# Side-chain swaps in a minibinder against a ChrR-like cupin

The target is a ChrR-like cupin domain-containing protein from the leotiomyceta fungi, and the sequence here may be one domain of it.

Target sequence: MPLVQQEFTTRSNHPPPGAAPVWTPQYGEWYSIGPGIWELLLNGERGSDKKSVLQWYDPGATSVTDEVITHTYIEEVCFIEGGLEDVTLGQSWSTGAYAYRLPGMKHGPYKASPHGCLQFVKLMPASE

Starting minibinder, 74 residues: GLSKAERKAKALARWMAWAKARLKSAAKRLPPGSEEDKEEAREVFFRLNQQVGVTEEQFIQFLKDNGLYDHFMN

In silico complex, binder last:
Amino acid sequence: MPLVQQEFTTRSNHPPPGAAPVWTPQYGEWYSIGPGIWELLLNGERGSDKKSVLQWYDPGATSVTDEVITHTYIEEVCFIEGGLEDVTLGQSWSTGAYAYRLPGMKHGPYKASPHGCLQFVKLMPASE
Amino acid sequence: GLSKAERKAKALARWMAWAKARLKSAAKRLPPGSEEDKEEAREVFFRLNQQVGVTEEQFIQFLKDNGLYDHFMN
């Protein structure tokens, strides 16, 4: 499904605390994309490199590789709540932090703050 | 603490456990060969590849080892 024009909508900003993972979501539901890591589709197609989503990291959740192995997509991120620490650098970022990553950019691993991390993420194919 | 190799192995185990739980749940709910079923397998592979570098060959073997291959790759 392509990206579509849409107006403001109201959605939950977090999966409910302690909720069981939702593995096969209805549109607008939070689904699990990793241990302690959740996604909510705002626009585009789930499982694609052309989408806009919210992502929630449970407090202390970690990304697990110190190398990004991919990358046919461009990633744009802005933090809405909480933050992430780059474990290698020992540097943290919180609300308002912004990243724009071309394919192949190494980053992380990250650990979410004690307050978690809510972020807007947009993926775009690099080849166009 | 842990060495770099030990951290990578621990992370891999954690992500494979996540993948197993997700795909076993999907297999209970989704018909084999349905579009939703294929989408689940693709998404899980994407995350495993992105986060821990699992190759397609490794993913296929993981499905076989967990009794999931016939369901998702028919």
């Amino acid at each position: 499904m392509p990206l579509v024009q849409q107006e403001f909508t109201t959605r939950s900003n977090h999966p409910p605390p302690g909720a069981a993972p939702v593995w096969t979501p209805q549109y607008g539901e939070w689904y699990s994309i990793g241990p302690g890591i959740w996604e909510l589709l705002l626009n585009g197609e789930r499982g694609s490199d052309k989408k806009s989503v919210l992502q929630w990291y449970d407090p202390g959740a970690t990304s697990v590789t110190d190398e990004v192995i991919t990358h046919t997509y461009i990633e744009e991120v802005c933090f809405i709540e909480g933050g992430l620490e780059d474990v290698t650098l020992g540097q943290s970022w919180s609300t308002g932090a912004y990243a724009y990553r071309l394919p192949g950019m190494k980053h992380g691993p990250y650990k979410a703050s004690p307050h978690g991390c809510l972020q807007f993420v947009k993926l775009m194919p690099a080849s166009e | 603490g842990l060495s770099k190799a030990e951290r990578k192995a621990k992370a891999l185990a954690r992500w494979m456990a996540w993948a197993k739980a997700r795909l076993k749940s999907a297999a209970k709910r989704l018909p084999p060969g349905s579009e939703e079923d294929k989408e689940e397998a693709r998404e899980v592979f994407f995350r495993l590849n992105q986060q821990v570098g699992v190759t397609e060959e490794q993913f296929i073997q993981f499905l076989k080892d967990n009794g999931l291959y016939d369901h998702f790759m028919n």

The site spans strands and loops of the target, including Trp23, the stretch from Ser32 to Pro35, Arg46, and the region around Thr62 and Val64. The binder faces it with two helices. All structures and binding effects below come from computer models, so experiments could tell a different story. Each step alters the parent, meaning the best design so far, and its swaps carry forward only if predicted binding improves.

## Step 1: W18V

Binder Trp18, in helix 1, hydrogen-bonds to target Ser32 and lies against Ile33, Gly34 and Pro35. What happens with valine in its place?

Prediction: The variant is predicted to bind worse, and the parent stays. The model cannot place it reliably, so its contacts are unknown. Valine probably covers too little of this stretch, and its side chain cannot hydrogen-bond.

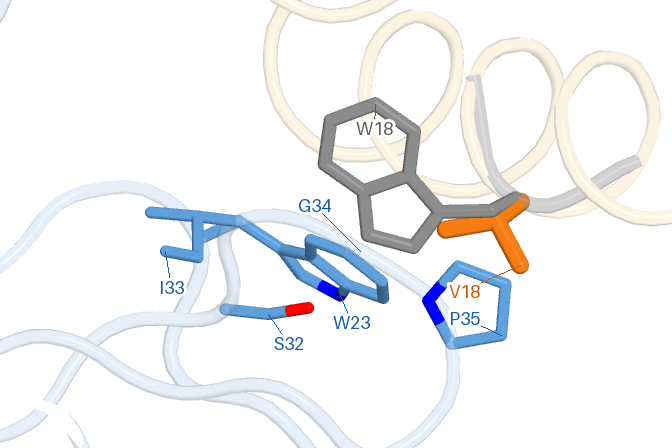
W18V is laid onto the parent's pose, with the old side chain gray, the new one orange, and target Trp23 and Ser32 to Pro35 blue. The close-ups each come from a single predicted structure, whose polar contacts are dashed; the discussion ignores those that don't recur across predictions.

## Step 2: G53Y

Gly53, in a binder loop, just grazes target Ile69. How does tyrosine fare there?

Prediction: Binding is predicted to stay about the same, and the swap is dropped. Tyr53 hydrogen-bonds to the backbone of target Thr70, and binder Arg7 pairs with target Asp66. Binder Gln50 loses its hydrogen bond to target Tyr73, which may offset these gains.

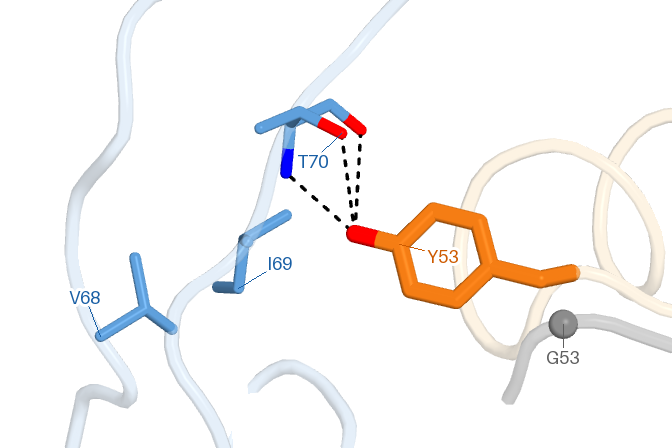
G53Y is shown beside target Val68, Ile69 and Thr70.

## Step 3: E43N

Binder Glu43, in helix 2, forms a salt bridge with target Arg46, rests on Gly47 and sits near Glu39. What does neutral asparagine change?

Prediction: This design is predicted to bind better and becomes the parent. Asn43 only brushes target Gly47, while binder Arg47 gains a hydrogen bond to the backbone of target Ile33. Relief from repulsion by target Glu39 may outweigh the losses, which include the salt bridges from binder Glu40 and Glu43 to target Arg46.

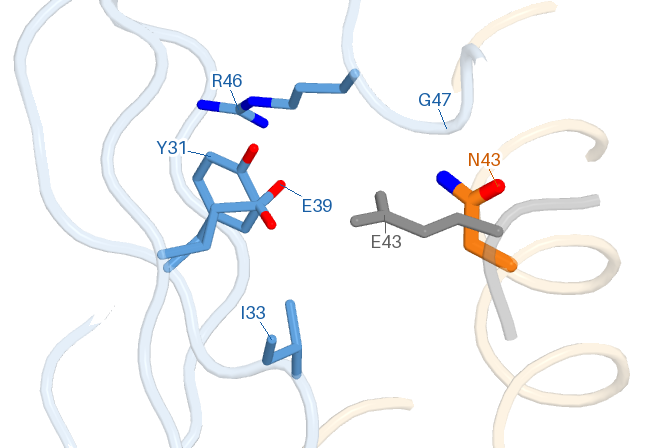
E43N appears with target Ile33, Glu39, Arg46 and Gly47.

## Step 4: R14H + W15Q

In helix 1, binder Arg14 touches target Pro35 and hydrogen-bonds to Thr62, while binder Trp15 covers target Ile33 to Pro35 and Val64. What if they become histidine and glutamine?

Prediction: The pair is predicted to bind far worse and is discarded. No dependable pose emerges. Shorter reach and lost aromatic surface are plausible causes, but the two effects cannot be separated.

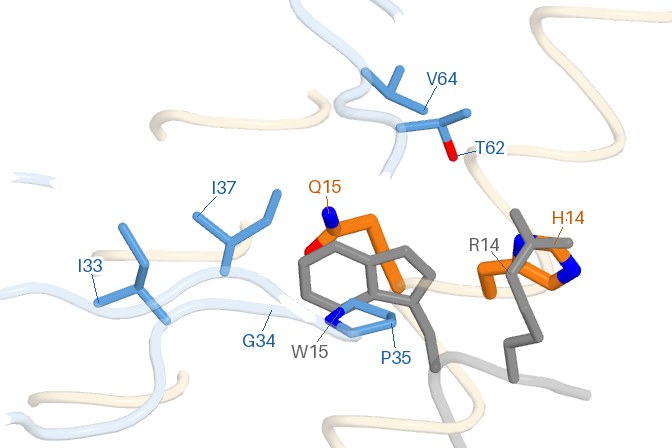
R14H + W15Q is drawn with target Ile33 to Pro35, Thr62 and Val64.

## Step 5: W15Y + Q51R

Binder Trp15 lies on target Ile33 to Pro35 and Val64, and binder Gln51, in helix 2, skims target Val64 and Thr65. How do tyrosine and arginine compare?

Prediction: Worse binding is predicted, so neither is kept. The binder shifts, with Tyr15 retaining only target Gly34 and Pro35, and Arg51 hydrogen-bonding to target Tyr57. Binder Arg47 loses its bond to target Ile33. The smaller ring may cover too little, though either swap could be responsible.

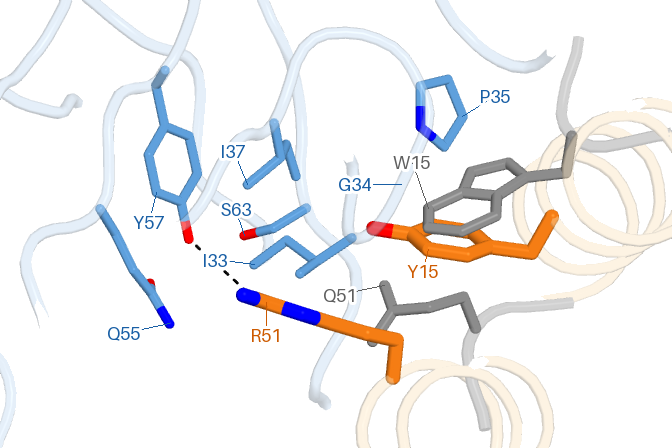
W15Y + Q51R is shown near target Ile33 to Pro35 and Tyr57.

## Step 6: E36I

Binder Glu36, in helix 2, leans on target Trp23. Does nonpolar isoleucine make a difference?

Prediction: It is predicted to bind about equally well, and Glu36 stays. Ile36 makes only glancing contact with target Thr24, while binder Trp15 trades target Val64 for Ile37. The glutamate's contact seems to contribute little.

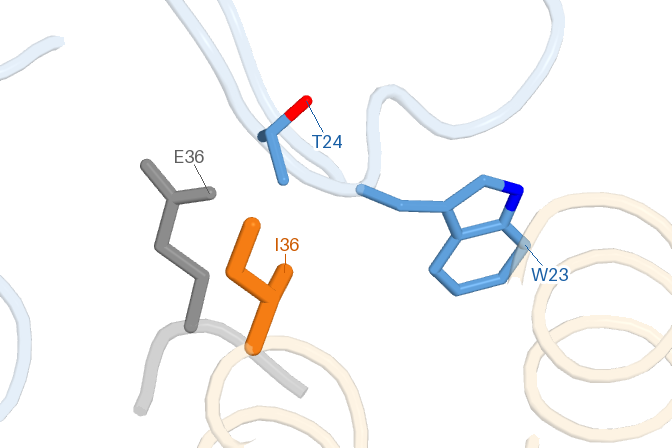
E36I appears beside target Trp23 and Thr24.

## Step 7: W18V

In the parent carrying E43N, binder Trp18 still bonds to target Ser32 and covers Ile33 to Pro35. What does valine do in this background?

Prediction: Here it is predicted to bind far worse, and the parent stands. The binder's placement is uncertain, but a small branched side chain likely cannot replace the broad indole ring.

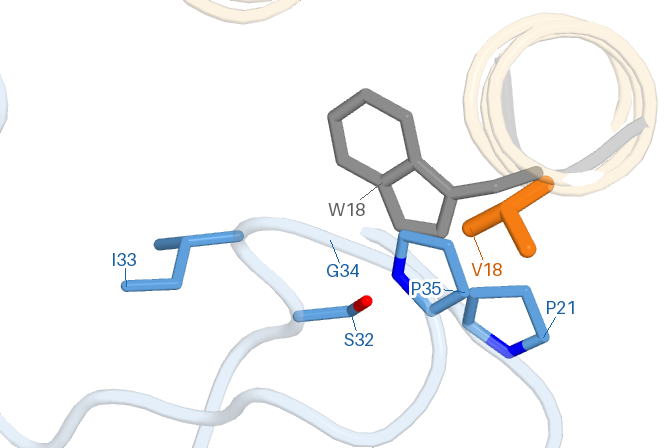
W18V is overlaid on the parent's pose, with target Pro21 and Ser32 to Pro35.

## Step 8: N43T

Binder Asn43 hardly reaches target Gly47. What follows from threonine?

Prediction: Predicted binding is essentially unchanged, so asparagine remains. Thr43 has no lasting target contact, and binder Trp15 loses target Val64. The tie between two neutral residues suggests that removing the negative charge is what matters here.

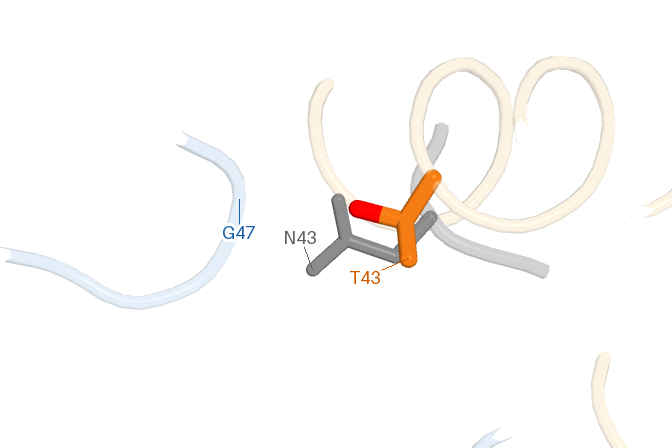
N43T is shown with target Gly47.

## Step 9: W18Q

Binder Trp18 supplies both a hydrogen bond to target Ser32 and packing over Ile33 to Pro35. How does glutamine serve?

Prediction: The design is predicted to bind far worse and is set aside. It has no trustworthy pose. Since glutamine can also donate a hydrogen bond, that ability alone appears insufficient.

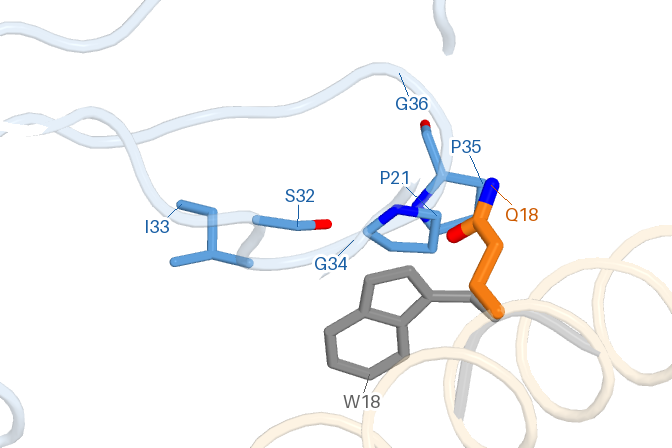
W18Q is placed on the parent's pose, near target Pro21 and Ser32 to Gly36.

## Step 10: L30I

Leu30, in a binder loop, sits against target Trp23. What about its isomer, isoleucine?

Prediction: The two are predicted to bind similarly, and leucine is retained. Ile30 has only faint contact with target Trp23, while binder Trp15 picks up target Ile37. These small packing changes may balance.

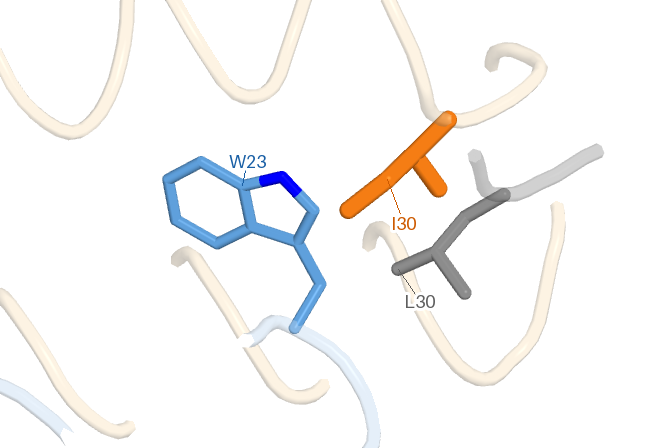
L30I is drawn next to target Trp23.

## Step 11: W18L + E36Y

Binder Trp18 engages target Ser32 to Pro35, and binder Glu36 touches target Trp23. What comes of leucine and tyrosine at these positions?

Prediction: Far worse binding is predicted, and both swaps are dropped. The model gives no reliable arrangement. Losing Trp18 is the likely cause, given the single swaps there, although E36Y is not tested alone.

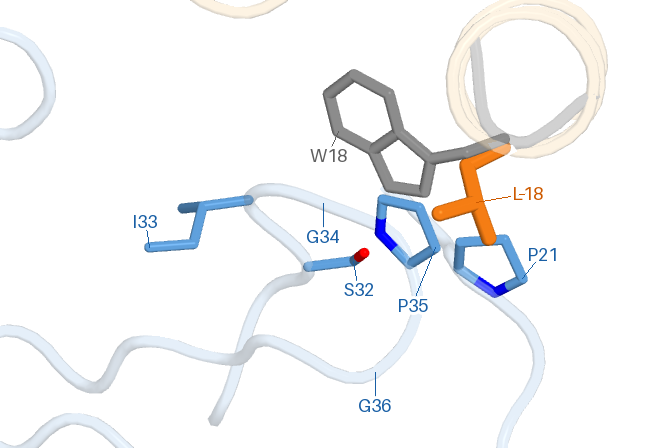
W18L is superimposed on the parent's pose, with target Pro21 and Ser32 to Gly36.

## Step 12: R22L

Binder Arg22, in helix 1, hydrogen-bonds to the backbone of target Ser32. How does leucine fare?

Prediction: The variant is predicted to bind better and takes over as parent. Leu22 nestles against target Pro21 and Trp23, whose rings probably suit a nonpolar neighbor better than a charged one. Elsewhere, binder Trp15 gains target Ile37, and target Arg46 gains a salt bridge with binder Glu40 and contact with binder Asn43.

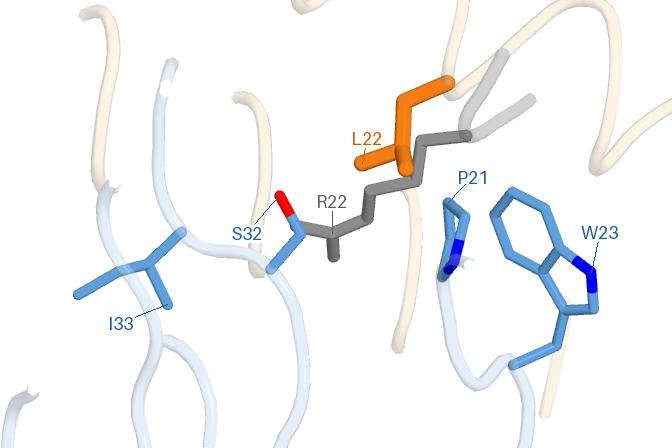
R22L appears among target Pro21, Trp23, Ser32 and Ile33.

## Step 13: Q51L + G53N

Binder Gln51 now rests on target Val64, and binder Gly53 grazes target Val68. What if they become leucine and asparagine?

Prediction: This combination is predicted to bind worse and is not kept. Leu51 meets target Ile69, while Asn53 finds no stable partner. The binder shifts, its Arg29 and Leu30 leaving target Trp23 and its Trp15 leaving target Ile37. Those losses may outweigh the local gain.

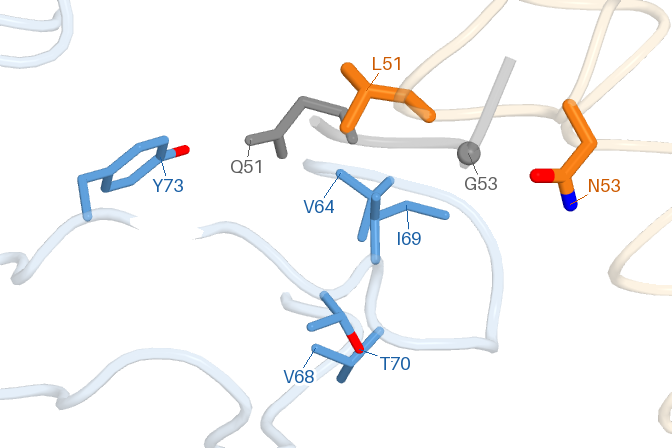
Q51L + G53N is shown with target Val64, Val68 and Ile69.

## Step 14: Q51R

With binder Gln51 lying against target Val64, what does arginine do on its own?

Prediction: It is predicted to bind worse, so glutamine stays. Arg51 forms a salt bridge with target Asp66, and binder Asn43 moves from target Arg46 to Trp23. Binder Arg29 and Leu30 again lose target Trp23, suggesting that the new charge pair does not repay the disturbed packing.

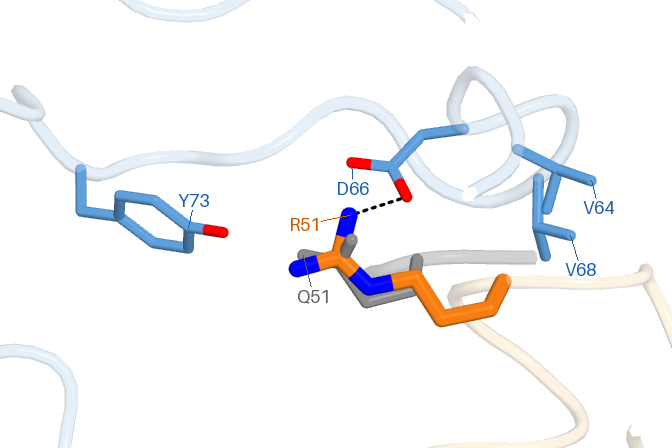
Q51R is drawn near target Val64, Asp66, Val68 and Tyr73.

## Step 15: W18T

Binder Trp18 keeps its bond to target Ser32 and its contacts with Ile33 to Pro35. What is the effect of threonine?

Prediction: The result is predicted to bind far worse, leaving the parent in place. No convincing pose is found. Threonine offers a hydroxyl, but like the other replacements it lacks the large flat surface this patch appears to need.

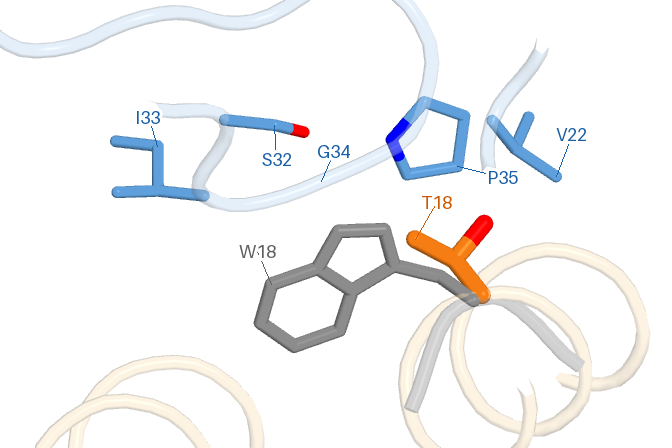
W18T is laid over the parent's pose, beside target Val22 and Ser32 to Pro35.

## Step 16: R29N + F46E

Binder Arg29, in helix 1, touches target Trp23. Binder Phe46, in helix 2, contacts target Gly47, Ser48, Asp49, Tyr73 and Leu123. How do asparagine and glutamate compare?

Prediction: The design is predicted to bind better, and both swaps enter the parent. Asn29 keeps target Trp23, Glu46 has no persistent target contact, and binder Ala21 gains target Pro21. The contacts do not readily explain the improvement, and neither swap can be credited alone.

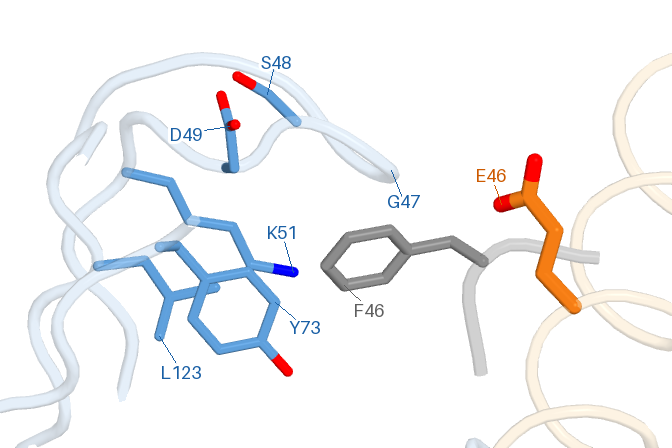
F46E is shown with target Gly47 to Asp49, Tyr73 and Leu123.

## Step 17: R47D

Binder Arg47, in helix 2, lies against target Ile33 and hydrogen-bonds to its backbone. What does aspartate change?

Prediction: The variant is predicted to bind worse, and arginine stays. Asp47 merely skims target Ile33 and Arg46, and binder Trp15 loses target Ile37. Aspartate is probably too short, and it cannot donate the hydrogen bond.

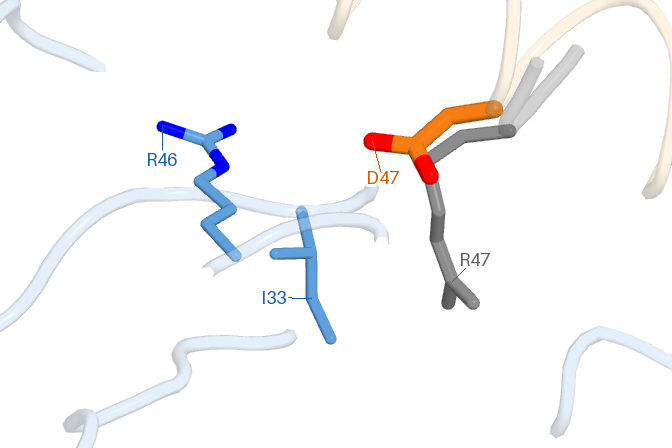
R47D appears beside target Ile33 and Arg46.

## Step 18: R7L + E36W

Binder Arg7, in helix 1, has no regular target partner, and binder Glu36 now only brushes target Pro25. What do leucine and tryptophan bring?

Prediction: Binding is predicted to be worse, and neither is adopted. Leu7 remains unengaged, while Trp36 settles against target Gln26. The contacts offer no clear reason for the decline.

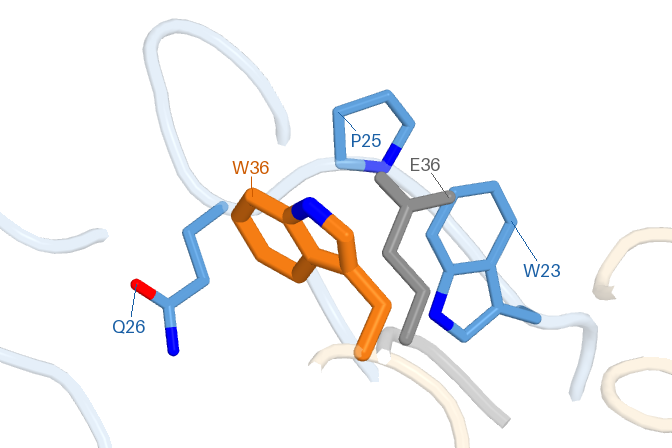
E36W is drawn with target Trp23, Pro25 and Gln26.

## The resulting design: R22L + R29N + E43N + F46E

The best design is the parent from step 16. It is predicted to bind far better than the start, and its interface is modelled with confidence.

Final sequence: GLSKAERKAKALARWMAWAKALLKSAAKNLPPGSEEDKEEARNVFERLNQQVGVTEEQFIQFLKDNGLYDHFMN

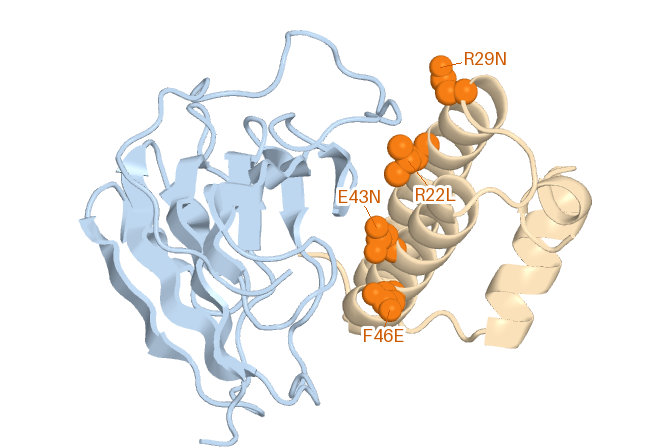
The whole complex shows the target in pale blue and the binder in pale orange, with R22L + R29N + E43N + F46E as orange spheres.

## What this target wants from a binder

The predictions favor large aromatic side chains over target Ile33 to Pro35. Binder Trp18 is the clearest case, combining broad packing with a hydrogen bond to target Ser32. Binder Trp15 and Arg14 also look worth keeping, although they are changed only in paired swaps.

Around target Pro21 and Trp23, the models favor nonpolar packing from binder Leu22, with Asn29 and Leu30 also against the target's tryptophan. On the binder's second helix, they favor a neutral residue at 43, near target Glu39, and arginine at 47 to reach the backbone of target Ile33. Binder Glu40 pairs with target Arg46, and phenylalanine at binder position 46 appears dispensable, at least alongside R29N.

The predictions argue against smaller, nonaromatic residues at binder position 18, aspartate at 47 and arginine at 51. They also discourage adding a contact at one edge of the site when it costs packing on target Trp23.